Scientist: The target is a MarR family transcriptional regulator from Acidimicrobiia: MAEVDLTLAQYRVLVFVDGVDRPATEVARLLGVSPSTLTSVVDGLCGRDLVQRLSDPADGRRVVLSITDDGRARVARADAAVADRLSGLLARLGPERASAALDGLDLLNEAMDDYLREHFGGRR

The starting binder is an antibody Fv: VH: QVQLVQSGSELKKPGASVKVSCKASGYTFTGYPIHWVRQAPGQGLEWMGWINPKTGEPTYADDFKGRFVFSLDTSVSTAYLQISSLKAEDTAVYYCARGLRKKRPFDYWGQGTLVTVSS VL: DIVMTQSPLSLPVTPGEPASISCKSSQSIRQPFFGFSYLAWYLQKPGQSPQLLIYWAFLRYSGVPDRFSGSGSGTDFTLKISRVEAEDVGVYYCKQSLDRPAFGQGTKLEIK

The predicted pose of the binder on its target:
């Protein structure tokens, strides 16, 4: 994260809105933080032109978070760094242990998918 | 060592039924989902659905709800695809594939079974 | 439903040269907590069943030569072959599995 100049919270927000515009309240729930804490993180992202706030035409009090082109480029750099690190760690384990480690990560992904389905009523 | 061996090609008339088998070996059959994939002549791959090898519960893609039935026989480590009321547009190669888990890649595939439906 | 779109659909290549195939999803296929994208690449050689090359967008399957690499996340993905060999001929498919699996249309790689 440091090599792409993002905090973990900033990266998580970018991941949550990459390809999906989301209400700010939903992002706060996904991140596990208060609305005021999310506002602070999003202010930083907006000030860097990585995220923008949009108003909902149907309800002007509702704020929707949308990733910018610069935000997409930044999260893509962060993703590449994560991929490089994971690939290097798996190479140190050898084929059998790497496969076991990936199975473990996949189980955690499945558990998280079940959690999100139960608590957000859908795909995320 | 992991193998999925499918039954031989079939030539059928419209309105008939066909049952394609997919016999698994070299691994614990009940530990891995079996998926079915269709490929019409000259066309791409189309996911049809999967069957849970522990419970026998199938899941079908929307376009395959109806005439397509997945089943299995765990005593011989075999999954089956049955197609009823065959139509000419059912002419295709049908593959079985093993998933590592339901959202994971298909690491081993059967050799495919050509089903030809012609009058 | 998540639609996968590949480009190009036909890719003639001179042996020894690189090749690049694009795959785009109609919506993010990223796992929202860990951020890994559920994208796989398959090769179907002439007359054969498909074989797995890449999964989770960038992880090379066992036995796959290192001239194959995958990249991308979210909605935009790329498969690269650094130096095409004659045995690489066939049709390449991307597949998402975040939700109901869906394949791209395929990219036919040919030696010219």
């Amino acid at each position: 994260m440091a090599e792409v100049d993002l905090t973990l919270a900033q990266y998580r927000v970018l991941v949550f809105v990459d390809g999906v515009d989301r209400p700010a309240t939903e992002v706060a729930r996904l991140l596990g933080v208060s609305p005021s804490t999310l506002t602070s993180v999003v202010d930083g992202l907006c000030g860097r032109d990585l995220v923008q706030r949009l108003s909902d035409p149907a309800d002007g009090r509702r704020v929707v978070l949308s990733i910018t082109d610069d935000g997409r480029a930044r999260v893509a750099r962060a993703d590449a760094a994560v991929a490089d690190r994971l690939s290097g760690l798996l190479a140190r384990l050898g084929p059998e242990r790497a496969s076991a480690a990936l199975d473990g990560l996949d189980l955690l992904n499945e558990a998280m998918d079940d959690y999100l389905r139960e608590h957000f009523g859908g795909r995320r | 060592q992991v193998q999925l061996v499918q039954s031989g090609s079939e030539l059928k008339k419209p309105g008939a039924s066909v049952k394609v088998s997919c016999k698994a070996s070299g691994y614990t059959f009940t530990g891995y989902p079996i998926h079915w994939v269709r490929q019409a002549p000259g066309q791409g791959l189309e996911w049809m659905g999967w069957i849970n090898p522990k419970t026998g519960e199938p899941t079908y893609a929307d376009d395959f709800k109806g005439r397509f039935v997945f089943s299995l026989d765990t005593s011989v480590s075999t999954a089956y695809l049955q197609i009823s009321s065959l139509k000419a547009e059912d002419t295709a190669v049908y593959y079985c594939a093993r998933g590592l888990r339901k959202k994971r890649p298909f690491d081993y595939w059967g050799q495919g079974t050509l089903v030809t439906v012609s009058s | 439903d998540i639609v996968m779109t590949q480009s190009p659909l036909s890719l003639p290549v001179t042996p020894g040269e690189p090749a690049s195939i694009s795959c785009k999803s109609s919506q993010s296929i990223r796992q929202p907590f860990f951020g890994f994208s559920y994208l796989a690449w398959y090769l179907q050689k002439p007359g054969q069943s498909p074989q797995l090359l890449i999964y989770w967008a960038f992880l090379r399957y066992s036995g796959v030569p290192d001239r194959f690499s995958g990249s991308g996340s979210g909605t935009d993905f790329t498969l690269k072959i650094s130096r095409v060999e004659a045995e690489d001929v066939g049709v390449y498919y991307c597949k998402q599995s975040l939700d109901r699996p869906a394949f791209g249309q395929g990219t036919k790689l040919e030696i010219k």

Where do they meet?

Colleague: Numbering each chain sequentially, light-chain CDR-L1 and CDR-L2 cover hydrophobic target residues, including V15, L86, L102 and L108, on a mostly helical surface. Basic side chains from CDR-L1 and CDR-H3 pair with target acids such as D18, D79, D106 and D113. However plausible, all structures and binding effects here are computed, not measured.

Scientist: Light-chain F58 rests against target A83 and L86. True or false: F to I at position 58 would cost some binding.

Colleague: True, binding is predicted to drop. Isoleucine cannot be placed reliably, so contacts offer no explanation.

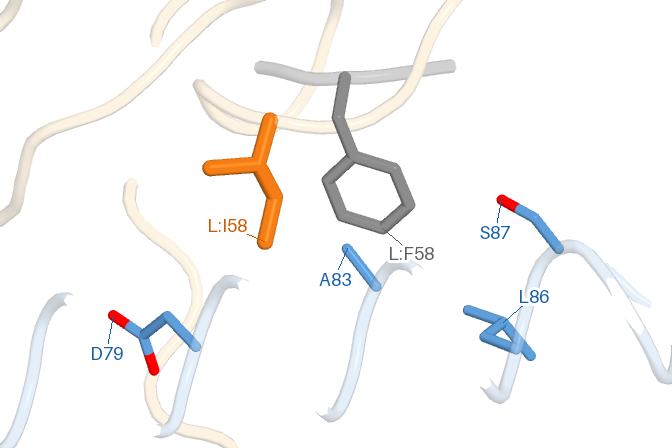
Light-chain F to I at position 58 near target A83 and L86, with the old side chain gray, the new orange and target residues blue. Here and below, any dashes link polar atoms that lie close in one sampled model; the discussion ignores those that don't recur across predictions.

Scientist: Light-chain L98, in CDR-L3, grazes target R124. What's the binding outcome of L to R at position 98?

Colleague: No meaningful predicted shift, so the parent stays. Arginine forms a salt bridge with target D113, perhaps offset by repulsion from target R124 and heavy-chain R101 losing its bridge to target D106.

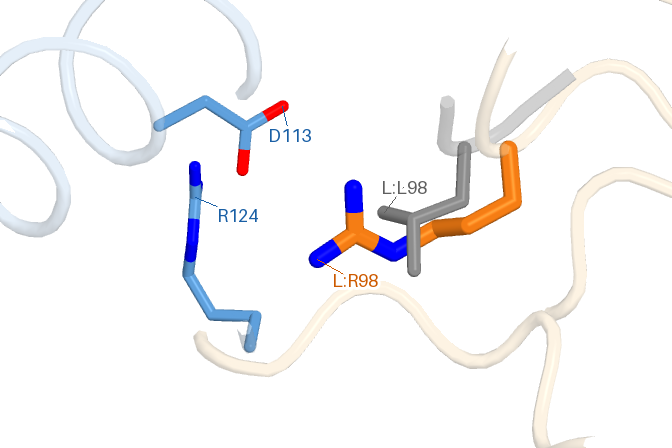
Light-chain L to R at position 98, with target D113 and R124.

Scientist: Light-chain Q31 touches target N109 and hydrogen-bonds to D113, while light-chain P32 touches target L116. Q to R at position 31 with P to R at position 32 would impair recognition. True?

Colleague: True, the prediction is poorer recognition. Light-chain R31 bridges to target D113, while light-chain R32 meets target F16 and R124, near R22. Crowding positive charges may outweigh the new bridge.

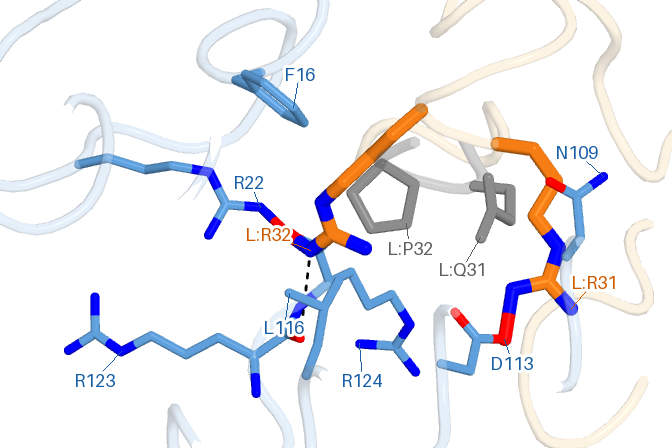
Arginines at light-chain positions 31 and 32, with target F16, R22, D113 and R124.

Scientist: How would you describe the impact of light-chain Q to M at position 31, removing the amide that bonds to target D113?

Colleague: Positive, by prediction, and this becomes the parent. Methionine still touches target N109, light-chain P32 gains target M112 and D113, and the light-chain F33 backbone bonds to target N109. A flexible, nonpolar side chain may let the loop settle closer.

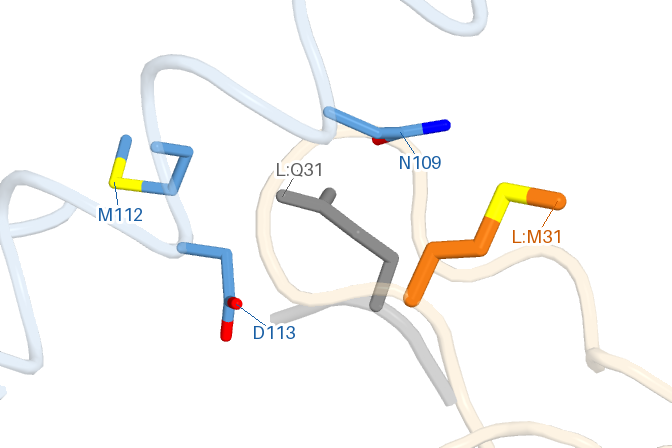
Light-chain Q to M at position 31, with target N109, M112 and D113.

Scientist: Light-chain F36 contacts target V82 and L86, light-chain L59 meets target L102, and light-chain D99 brushes target R124. True or false: with F to M at position 36, L to R at position 59 and D to M at position 99, binding falls below the parent's.

Colleague: True, it is expected to bind less well. Arginine keeps target L102, but light-chain M36 only skims target N109, and light-chain M99 has no stable partner. Losing aromatic packing may contribute.

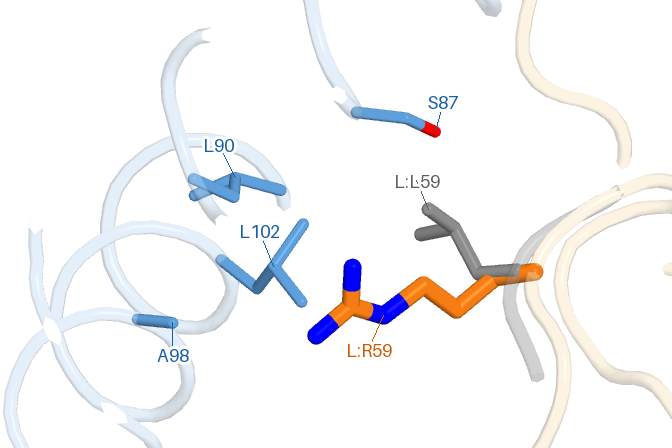
Light-chain L to R at position 59, with target L90 and L102.

Scientist: Light-chain G35 scarcely reaches target V15. Would G to Y at position 35 cost some binding?

Colleague: Yes, a loss is predicted. Tyrosine reaches target Y11, but light-chain S28 and R30 lose packing against target G19 and D18. The loop may need glycine's small size or flexibility.

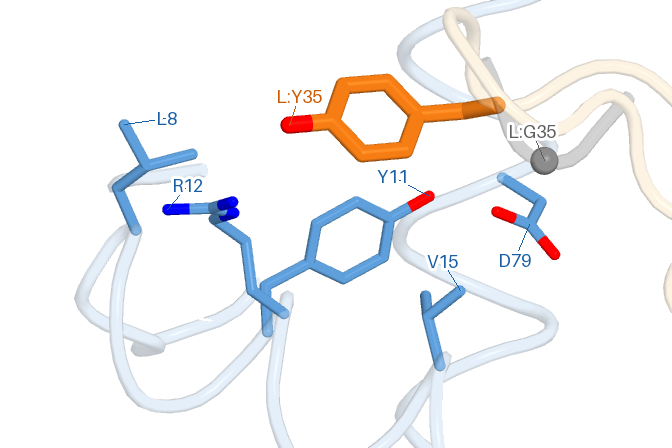
Light-chain G to Y at position 35, with target Y11 and V15.

Scientist: Light-chain R30 lies against target V15 and bridges to D18 and D79. What's the outcome of R to P at position 30?

Colleague: A large reduction in predicted binding. No reliable structure emerges, but proline cannot form those salt bridges and may distort the loop.

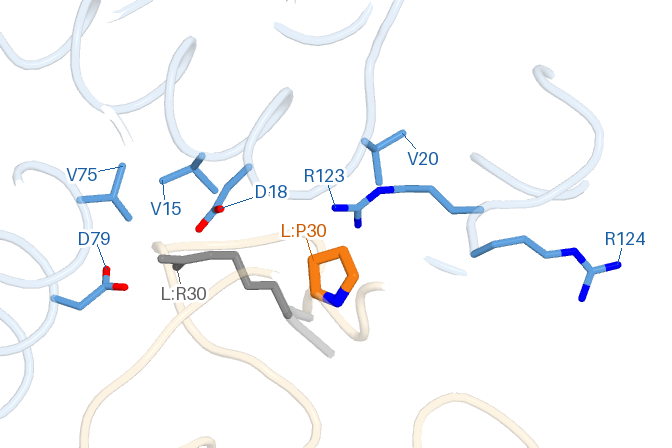
Light-chain R to P at position 30, with target V15, D18 and D79.

Scientist: Light-chain S28 bonds to the target's D18 backbone and touches G19; light-chain F58 covers target A83 and L86. S to G at position 28 with F to G at position 58 would impair recognition. True?

Colleague: True, severely, in the prediction. Light-chain G28 holds no lasting contact, and G58 hardly reaches target A83. Stripping both side chains probably removes useful bonding and packing.

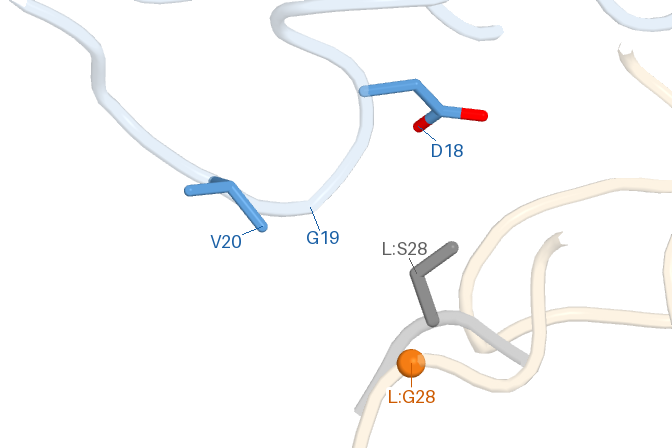
Light-chain S to G at position 28, with target D18, G19 and V20.

Scientist: Light-chain R30 pairs with target D18 and D79, while light-chain F33 and F34 together cover target L105, L108, N109 and M112. How would you describe R to G at position 30, F to H at position 33 and F to Y at position 34 together?

Colleague: Strongly negative for computed binding. Their placement is uncertain, though losing the charge while making both rings more polar plausibly suits this site poorly.

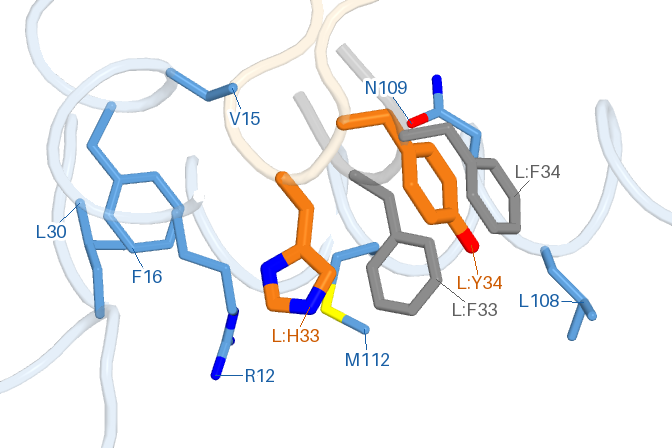
Histidine and tyrosine at light-chain positions 33 and 34, with target L108, N109 and M112.

Scientist: Light-chain P32 touches target M112 and D113, and light-chain F58 touches target A83 and L86. True or false: with P to L at position 32 and F to L at position 58, the variant no longer binds as well.

Colleague: False; it is predicted to bind better and becomes the parent. The binder shifts. Light-chain L32 nestles against target V15, F16 and L116, with a backbone bond to target R12, while light-chain L58 meets target D79 and A83. The new hydrophobic packing may help, though neither mutation is tested alone.

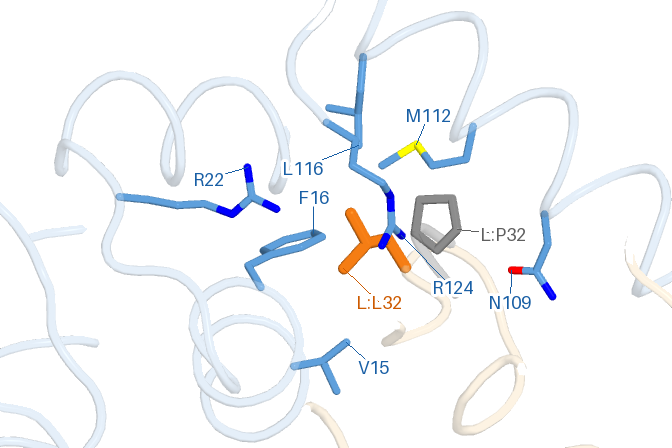
Light-chain P to L at position 32, with target V15, F16 and L116.

Scientist: Light-chain D99 has no stable target partner now. True or false: D to S at position 99 would cost some binding.

Colleague: True, modelled binding falls. Serine has no partner either, and light-chain F33 loses its backbone bond to target N109. Direct contacts don't explain this.

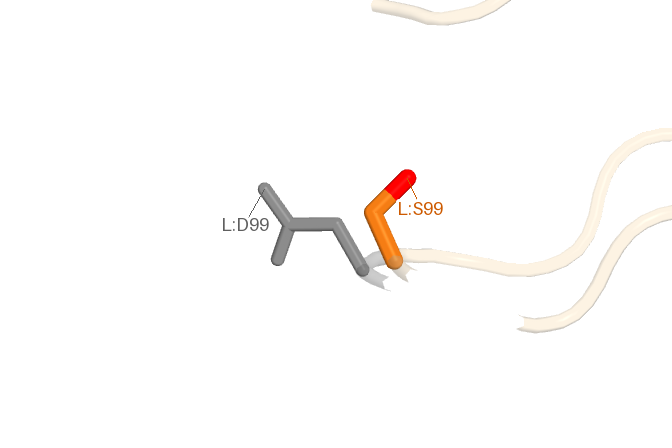
Light-chain D to S at position 99, with no target residue close enough to draw.

Scientist: Light-chain L32 sits against target V15, F16 and L116, and light-chain L58 against target D79 and A83. What's the outcome of L to I at position 32 with L to N at position 58?

Colleague: A predicted reduction. The binder shifts, isoleucine leaves target V15 and F16 for N109 and D113, and asparagine makes only glancing contacts. Both side-chain shape and polarity may matter.

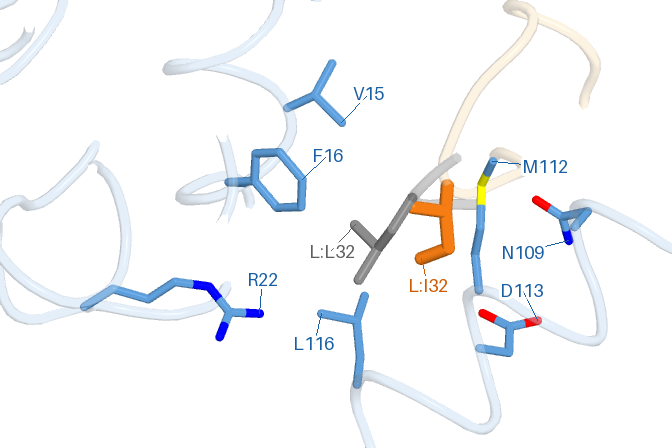
Light-chain L to I at position 32, with target V15, F16, D113 and L116.

Scientist: Light-chain R30 bridges to target D18 and D79, and light-chain M31 touches target N109. R to I at position 30 with M to R at position 31 would impair recognition. True?

Colleague: True, predicted recognition suffers greatly, with no dependable structure. An arginine one position along apparently cannot replace the original.

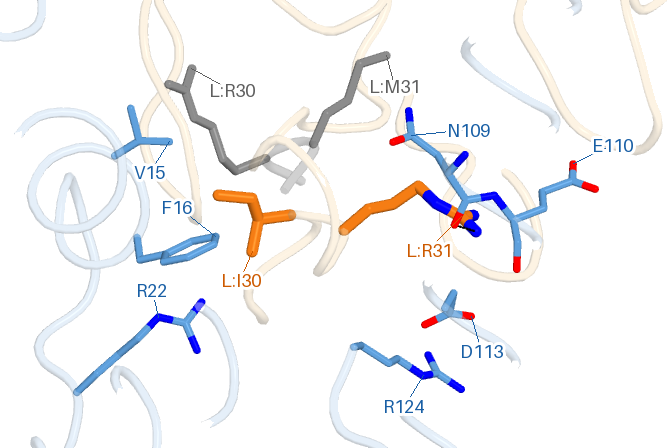
Isoleucine and arginine at light-chain positions 30 and 31, with target V15, N109 and D113.

Scientist: Light-chain M31 meets target N109, light-chain F33 covers target L108, N109 and M112, and light-chain framework Y55 touches target L102. What impact would M to V at position 31, F to W at position 33 and Y to F at position 55 have?

Colleague: A very negative one, as modelled. Both new rings keep their packing partners, but valine loses target N109, and light-chain S28 leaves target G19. The shorter valine or bulkier tryptophan may unsettle CDR-L1.

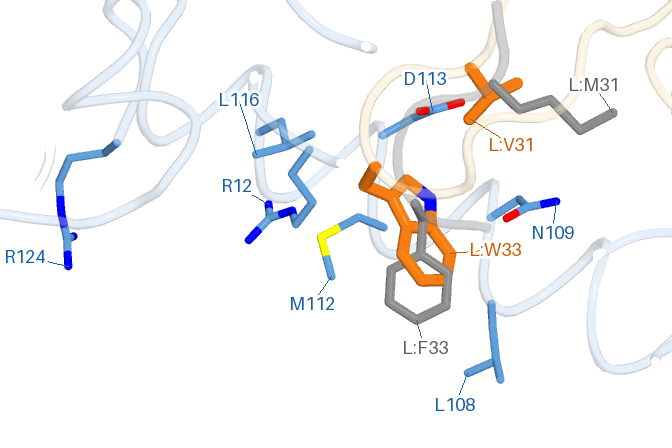
Valine and tryptophan at light-chain positions 31 and 33, with target L108, N109 and M112.

Scientist: Light-chain L32 contacts target V15, F16 and L116, light-chain Y38 hydrogen-bonds to target D113, and light-chain Y55 meets target L102. With L to Q at position 32, Y to F at position 38 and Y to M at position 55, does binding fall below the parent's?

Colleague: Yes, it is predicted to be far weaker. Methionine keeps target L102, but glutamine loses target V15 and F16, and phenylalanine lacks the hydroxyl that bonds to target D113. Either loss could contribute.

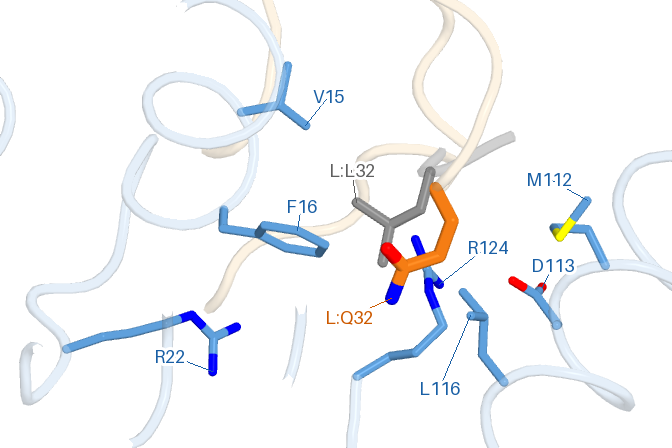
Light-chain L to Q at position 32, with target V15, F16, L116 and R124.

Scientist: Light-chain L98 leans on target R124; heavy-chain G99 and light-chain D99 lack stable target contacts. True or false: heavy-chain G to S at position 99, with light-chain L to K at position 98 and D to S at position 99, would cost some binding.

Colleague: False; it gains predicted binding, and all three are kept. Lysine bridges to target D113, while neither serine steadily engages the target. The bridge alone is an uncertain explanation: arginine also forms it without benefit, and the light-chain serine by itself is unfavorable.

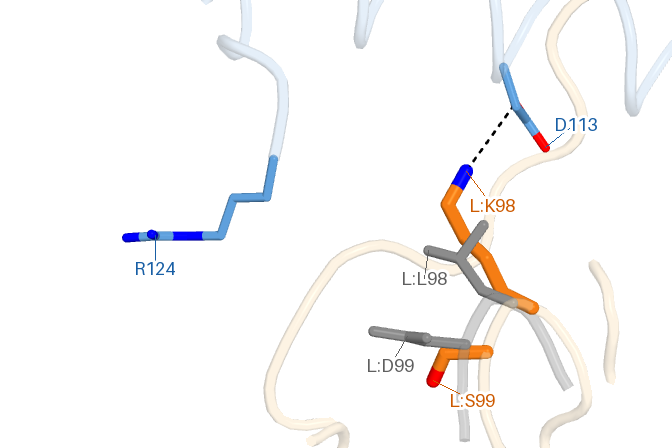
Lysine and serine at light-chain positions 98 and 99, with target D113 and R124.

Scientist: Which design is best overall?

Colleague: That variant, predicted to bind far better than the start. It carries heavy-chain S99 and light-chain M31, L32, L58, K98 and S99: VH: QVQLVQSGSELKKPGASVKVSCKASGYTFTGYPIHWVRQAPGQGLEWMGWINPKTGEPTYADDFKGRFVFSLDTSVSTAYLQISSLKAEDTAVYYCARSLRKKRPFDYWGQGTLVTVSS VL: DIVMTQSPLSLPVTPGEPASISCKSSQSIRMLFFGFSYLAWYLQKPGQSPQLLIYWALLRYSGVPDRFSGSGSGTDFTLKISRVEAEDVGVYYCKQSKSRPAFGQGTKLEIK

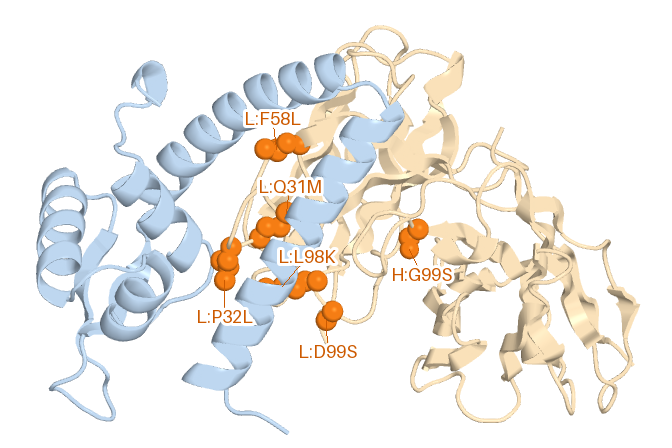
The final complex, with the target pale blue, the binder pale orange and mutated side chains as orange spheres.

Scientist: What does this target want from a binder?

Colleague: The predictions favor hydrophobic packing bordered by positive charge. On the light chain, that means arginine at 30 for target D18 and D79, methionine at 31 against target N109, leucine at 32 for target F16 and L116, and leucine at 58 beside target A83. Light-chain F33, F34, F36 and W56 cover the target's leucines. Light-chain Y38 and K98 and heavy-chain K103 engage target D113, while heavy-chain R104 pairs with target D103 and D106.

They disfavor replacing light-chain R30, or putting tyrosine at light-chain position 35 or isoleucine at 58. Combined mutations also argue, less directly, against polar residues at light-chain position 32 and against trimming contacting side chains to glycine.